Designing a minibinder against cytochrome b-c1 complex subunit 6

The binder covers a mostly helical surface of cytochrome b-c1 complex subunit 6 from flowering plants (Magnoliopsida). This surface has an aromatic patch at one end, charged side chains across the middle and a hydrophobic patch near the C-terminus.

Target sequence: MSADEEVVDPKKYLEESCKPKCVKPLLEYQACVKRIQGDDSGHKHCTGQYFDYWHCIDKCVAPKLFAKLK

Starting binder, 90 residues: GLSPEDRKIILKIAKKIKEALVEHFDGEAEEVIEKIEEIVDEYMDKLSDEAKLVVEYMVDRIIDSMQAKPEDKKETAIRFVEFYIDFLEQ

Modelled complex:
Amino acid sequence: MSADEEVVDPKKYLEESCKPKCVKPLLEYQACVKRIQGDDSGHKHCTGQYFDYWHCIDKCVAPKLFAKLK
Amino acid sequence: GLSPEDRKIILKIAKKIKEALVEHFDGEAEEVIEKIEEIVDEYMDKLSDEAKLVVEYMVDRIIDSMQAKPEDKKETAIRFVEFYIDFLEQ
């Protein structure tokens, strides 16, 4: 018997609920990744777009976690 | 909501993780991840079940940042832990 199969992972549930709010930074990150895939210089990166996306997600997730913990 | 005691412990964990990142993360994630897990293990039995979920989420984000392929993994991981410190201090 596996408890993992009975319980929805609240971390993944909260992330999924927040993803629709963060479509714009996701698209900007994906566009950045595609842009640098053909770049031979090696100087381009998507670090800011990576942070912007996950920061958007966690800005949405963090207060939901804290509200559920009250 | 989190108890004041839970908030204080989570904040202490976050600050210790920040110190480990600043002082020891030079691009090799595995050794610093072990230090982070030791920090978490020291405090987990002092947290409510609800606070454990918050710590797990925060730590998972930081570790994912250390293992992802952004060019500045150290800076990115530090920026995430600073987000959580600021959130906990608000």

All structures and binding changes here are computed by a predictive model, not measured. Each round mutates the baseline, meaning the best design so far.

At the start, the binder relies mainly on helices 3 and 4. Its Tyr57 and Arg61 meet target Glu15 and Asp58, its Phe80 lies against target Phe51 and Trp54, and its Val54 and Phe87 cover target Phe66.

In round 1, scoring of K69L places its predicted binding above the baseline. Lys69, in the binder loop between helices 3 and 4, has no stable contact, whereas leucine rests on target Thr47 and Tyr50. A nonpolar side chain probably suits the threonine methyl group and tyrosine ring better than a charged one. K69L is carried forward.

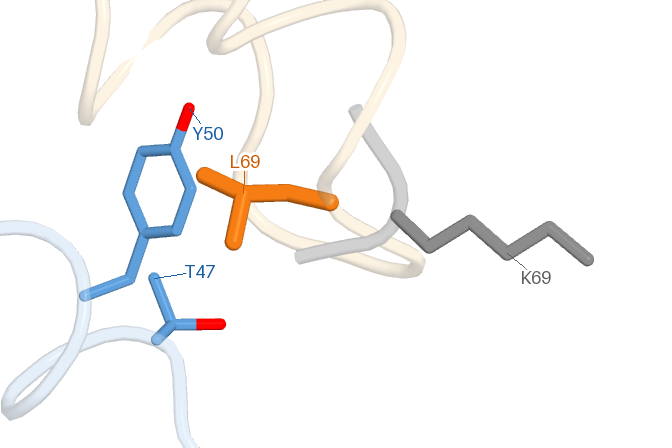
K69L beside target Thr47 and Tyr50, with the old side chain gray, the new one orange and target residues blue. Throughout, dashed lines are the polar contacts of just the one model drawn; the description keeps to bonds found in a majority of the models.

Round 2 compares K73G with the baseline, and the computed outcome is flat. Neither residue holds on to the target from this loop position. New hydrogen bonds from nearby binder residues to target Thr47 and Tyr50 bring no net benefit, and Lys73 stays.

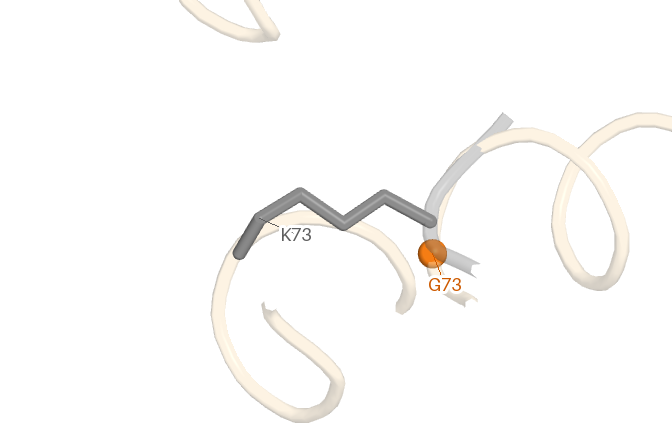
K73G, with no target residue near enough to draw.

For T76V with Y84W in round 3, the model expects binding to hold. On helix 4, valine keeps threonine's contact with target Phe51 and adds Thr47. Tryptophan gives up tyrosine's hydrogen bond to target Asp58 and contact with Phe66, settling against Ala62. Gains and losses may cancel, and neither mutation is kept.

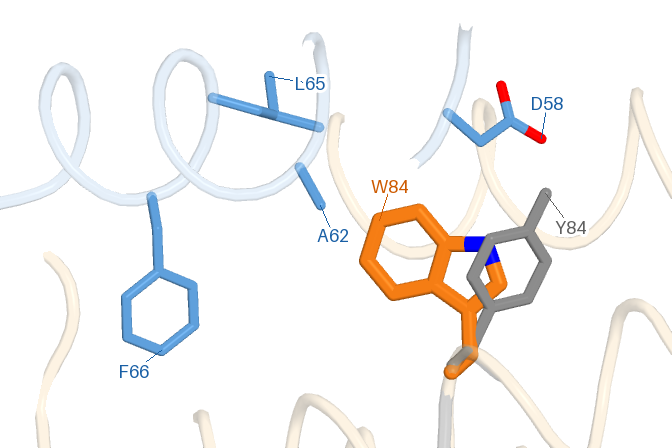
Y84W with target Asp58, Ala62, Leu65 and Phe66.

R61H and F87A, applied in round 4, yield a looser predicted binder. On helix 3, histidine replaces arginine's salt bridges to target Glu15 and Asp58 with hydrogen bonds. On helix 4, alanine still touches target Phe66 but loses Ala62 and Pro63. Either loss could be responsible, and both mutations are dropped.

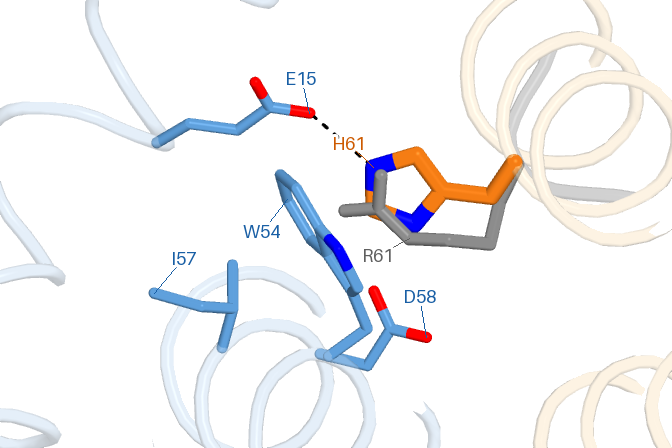
R61H with target Glu15, Trp54, Ile57 and Asp58.

The E71D variant of round 5 is predicted to engage the target about as strongly as the baseline. The shorter acid keeps the binder loop's hydrogen bond and packing with target His45, so the extra length seems unnecessary. Glu71 stays.

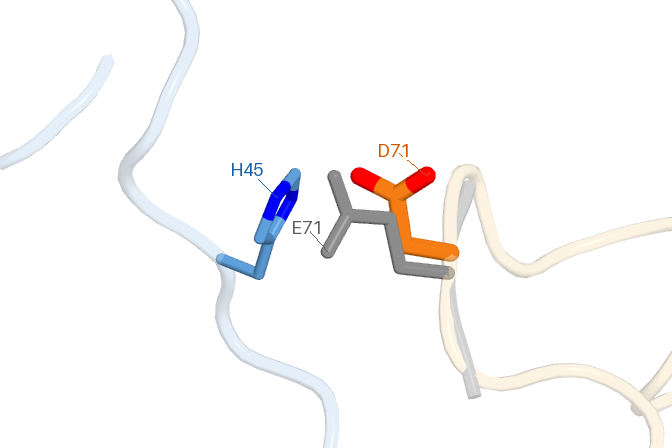
E71D beside target His45.

In round 6, scoring puts T76I with F80R below the baseline for predicted binding. Isoleucine extends position 76's contact from target Phe51 to Thr47 and Tyr50. Arginine at 80 keeps target Trp54 but leaves Tyr50 and Phe51, and forms a salt bridge with Asp58, which loses its contacts with binder Tyr57. Lost ring packing and competition for that acid are plausible causes, though neither mutation is isolated. Both are dropped.

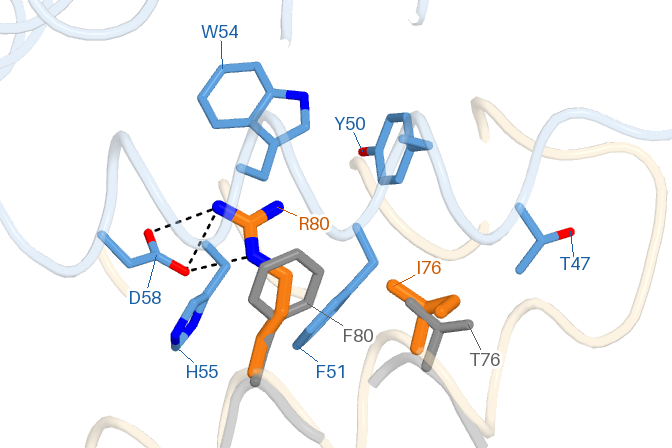
F80R and T76I with target Thr47, Tyr50, Phe51, Trp54, His55 and Asp58.

Round 7 sets E56Q against the baseline, with a flat computed result. Glu56 on binder helix 3 forms a salt bridge with target Lys11, while neutral glutamine makes no lasting contact. That bridge appears dispensable, but the baseline is unchanged.

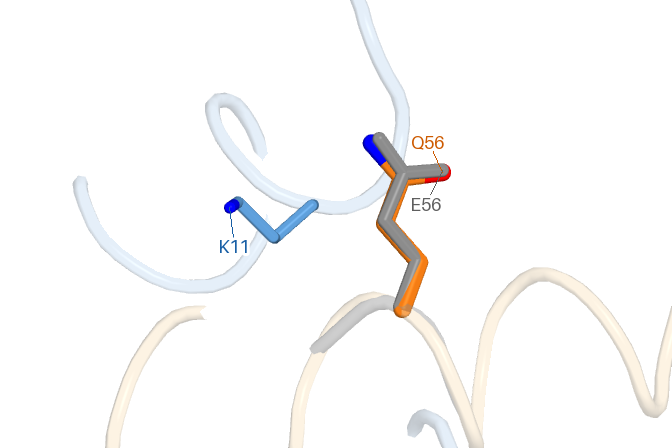
E56Q beside target Lys11.

For D60G in round 8, the model expects little change in binding. Glycine removes helix 3's other salt bridge to target Lys11, while binder Tyr57 gains a hydrogen bond to target Glu15. Neither acid facing that lysine seems essential alone. Asp60 stays.

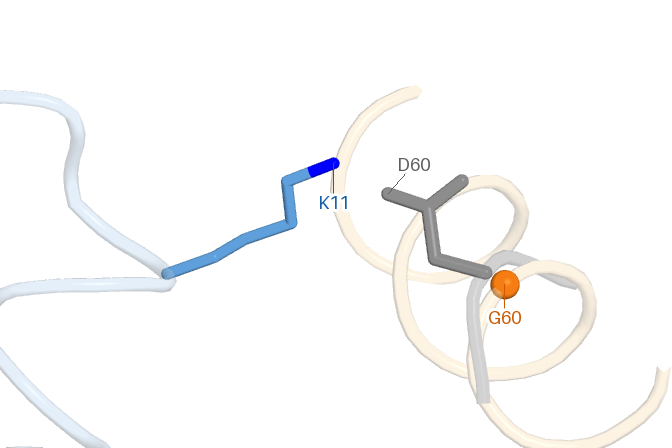
D60G beside target Lys11.

D72E and F87E, applied in round 9, yield a binder modelled as equivalent to the baseline. Either acid at loop position 72 only grazes target Thr47. Glutamate at 87 loses target Pro63 but retains Ala62 and Phe66, perhaps because its methylene groups partly stand in for the ring. Neither mutation is kept.

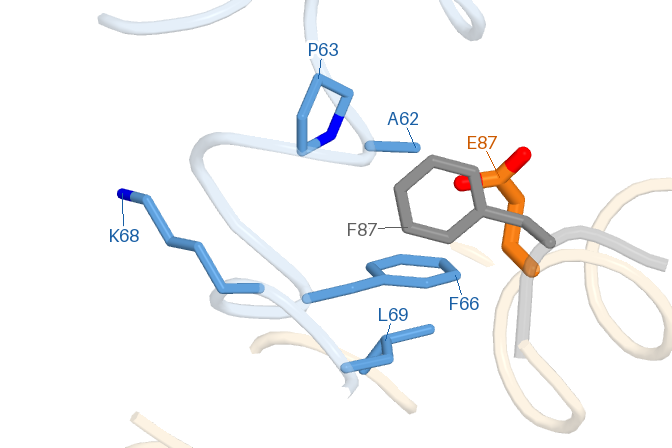
F87E with target Ala62, Pro63, Phe66, Lys68 and Leu69.

The round 10 variant, L2I with M58K, is predicted to engage the target far less strongly than the baseline. Beforehand, Leu2 on binder helix 1 touches target Phe66 and Leu69, and Met58 on helix 3 also touches that phenylalanine. The model cannot place the variant reliably, so its contacts are unknown. A lysine charge beside the hydrophobic patch is a plausible cause, though L2I may contribute. Both are dropped.

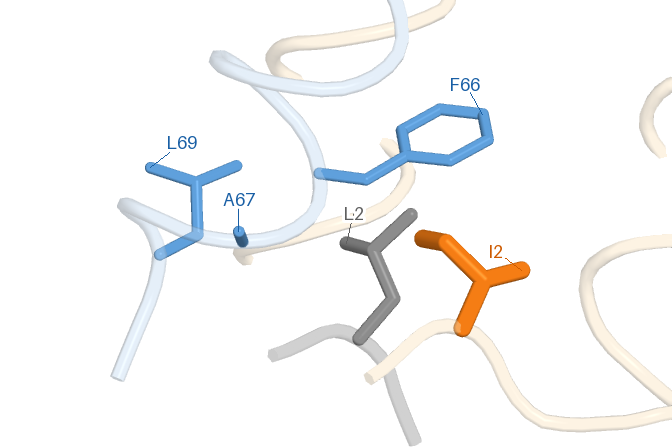
L2I with target Phe66, Ala67 and Leu69.

In round 11, scoring of D60Y with A68G places predicted binding below the baseline. Both sit on helix 3. Tyrosine trades the salt bridge with target Lys11 for packing, binder Glu56 loses its bridge too, and glycine gives up alanine's contact with target Tyr50. The cost may come from leaving the lysine unpaired or from glycine's flexibility and lost packing. Neither is kept.

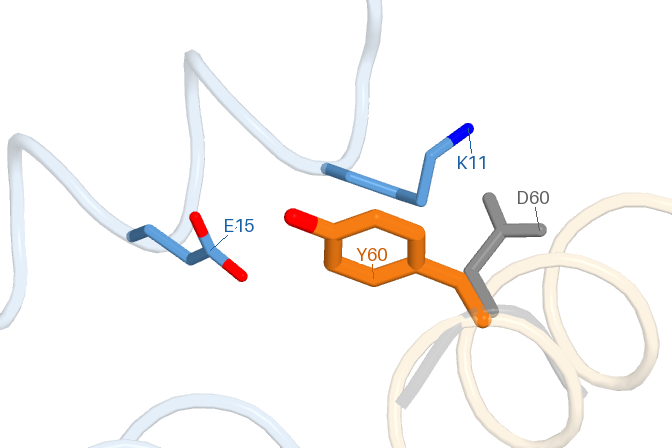
D60Y with target Lys11 and Glu15.

Round 12 compares Y57H plus Y84V with the baseline, and the computed outcome is strongly negative for binding. Binder Tyr57 spans target Lys11, Glu15, Asp58, Val61, Leu65 and Phe66, and both tyrosines hydrogen-bond to Asp58. No trustworthy arrangement emerges for the variant. The smaller side chains probably leave the centre of the interface underfilled, though their effects cannot be separated. Both are dropped.

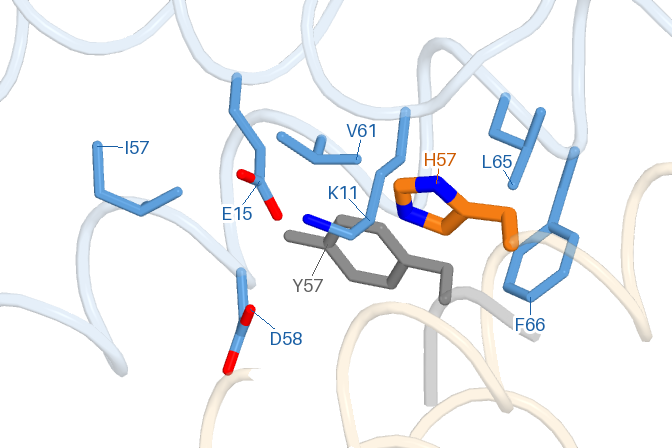
Y57H with target Lys11, Glu15, Asp58, Val61, Leu65 and Phe66.

For L2R with S3G in round 13, the model expects binding to rise. At the start of helix 1, arginine gives up leucine's packing against target Phe66 and Leu69, while glycine brushes Leu69 where serine has no stable contact. Binder Val54 gains contact with target Leu69 and binder Asp72 with target Thr47, but the bridge from binder Asp60 to target Lys11 goes. These shifts do not clearly explain the gain. Both mutations join the baseline.

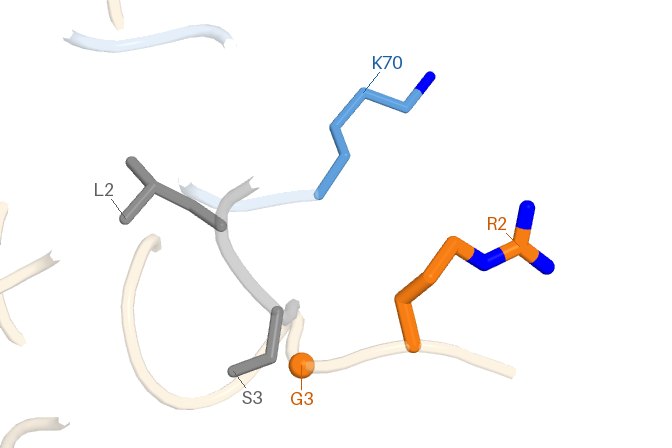
L2R and S3G near target Lys70, with the old binder laid onto the new pose.

R79I, applied in round 14, yields a looser predicted binder. Both side chains lie against target Phe51 from helix 4, but binder Thr76 now loses that ring and binder Asp72 loses target Thr47. Arginine's long, flexible side chain may fit the ring better while supporting its neighbours. Arg79 stays.

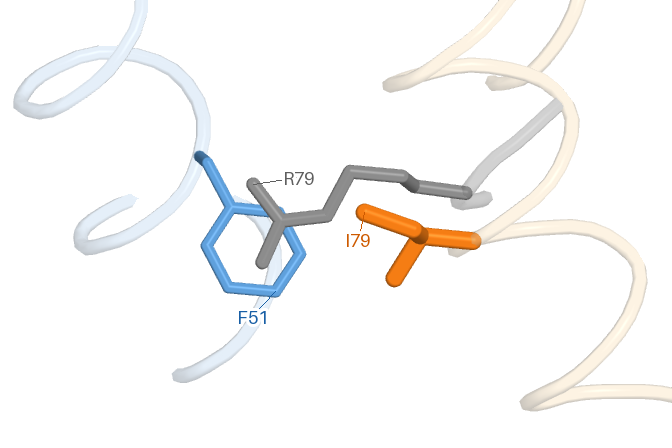
R79I beside target Phe51.

The R79V variant of round 15 is predicted to engage the target less strongly than the baseline. Valine also touches target Phe51, and binder Thr76 again loses it. Hydrophobic contact alone seems insufficient here, and the mutation is dropped.

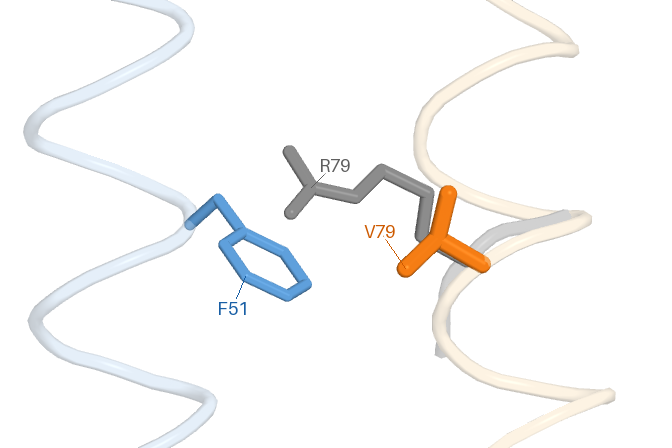
R79V beside target Phe51.

In round 16, scoring of R61H alone places predicted binding below the baseline. Histidine preserves the packing against target Trp54 but again offers hydrogen bonds in place of salt bridges to Glu15 and Asp58. This suggests that the acidic pair prefers arginine's full charge to a mostly neutral ring. Arg61 stays.

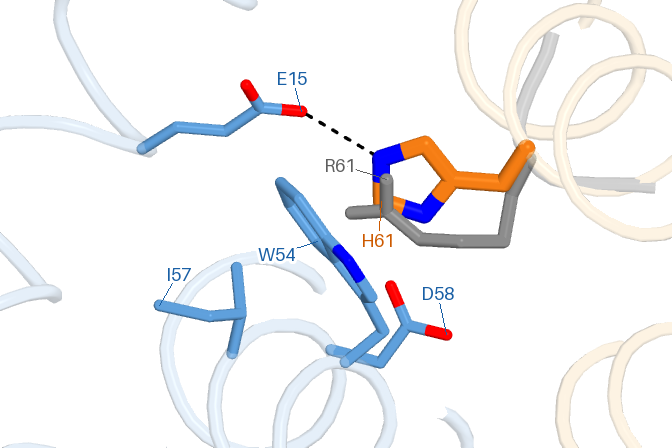
R61H with target Glu15, Trp54, Ile57 and Asp58.

Round 17 sets R79F plus F87Y against the baseline, and computed binding declines. Position 79 still touches target Phe51, and position 87 still covers target Ala62, Pro63 and Phe66, so the direct contacts explain little. Binder Thr76 loses target Phe51 as in the earlier Arg79 replacements, but the added hydroxyl at 87 could also matter. Neither mutation is kept.

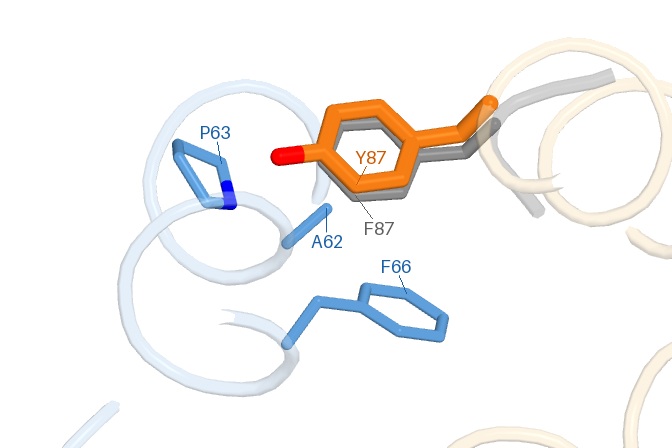
F87Y with target Ala62, Pro63 and Phe66.

For V54E with R79T in round 18, the model expects binding to fall sharply. Glutamate occupies valine's place on helix 3 against target Leu65, Phe66 and Leu69, and threonine keeps the contact with target Phe51. Burying a charge among nonpolar groups is probably costly, and losing Arg79 may add to the penalty. Both are dropped.

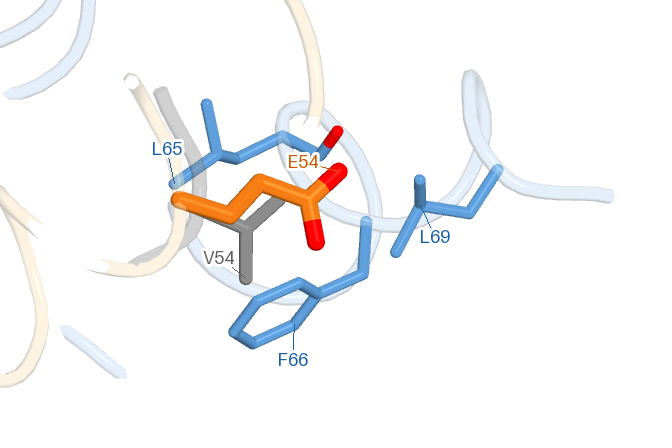
V54E with target Leu65, Phe66 and Leu69.

V54I and Y84W, applied in round 19, yield a tighter predicted binder. Isoleucine brings an extra carbon to valine's contacts with target Leu65, Phe66 and Leu69. Tryptophan exchanges the hydrogen bond to target Asp58 for packing against Ala62 and Phe66. Fuller coverage of the hydrophobic patch is the likely benefit. Y84W brings no gain alongside T76V in round 3, but that does not isolate either mutation here. Both are carried forward.

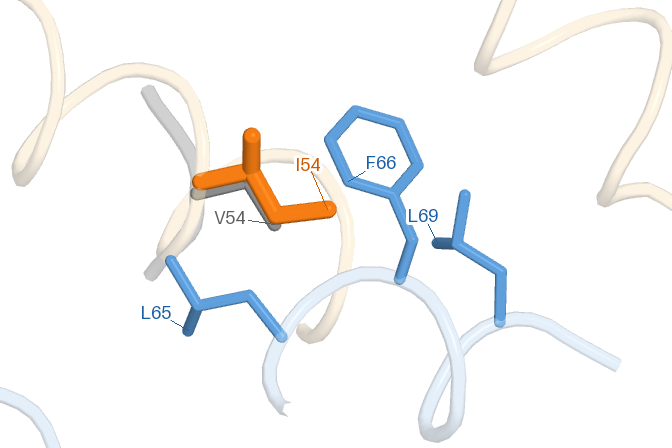
V54I with target Leu65, Phe66 and Leu69.

The best design overall carries L2R, S3G, V54I, K69L and Y84W. Its predicted binding is far better than that of the starting binder, and its interface is modelled with confidence.

Final sequence: GRGPEDRKIILKIAKKIKEALVEHFDGEAEEVIEKIEEIVDEYMDKLSDEAKLIVEYMVDRIIDSMQALPEDKKETAIRFVEFWIDFLEQ

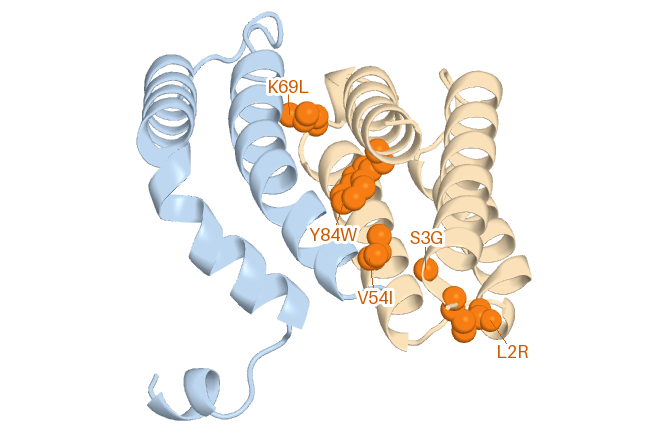
The final complex, with the target pale blue, the binder pale orange and side chains that differ from the start as orange spheres.

The predictions favor a binder that is nonpolar at both ends of this site and matches the charges between them. Against target Ala62, Leu65, Phe66 and Leu69, that means an aliphatic residue at binder position 54 and a large aromatic at 84, best as isoleucine and tryptophan together, supported by Phe87. In the middle, they favor keeping binder Tyr57 for packing and hydrogen bonding, and Arg61 for pairing with target Glu15 and Asp58. Around target Tyr50, Phe51 and Trp54, they favor leucine at binder position 69, phenylalanine at 80 and arginine at 79. At the binder's N-terminus, Arg2 with Gly3 is preferred for unclear reasons.

The changes tried at binder positions 71 to 73 are tolerated, as is losing either acid at 56 or 60. The predictions argue against histidine at 61 and branched hydrophobic residues at 79. On the evidence of paired mutations only, they also argue against placing a charge at 54, 58 or 80, or shrinking the aromatics at 57 and 84 together.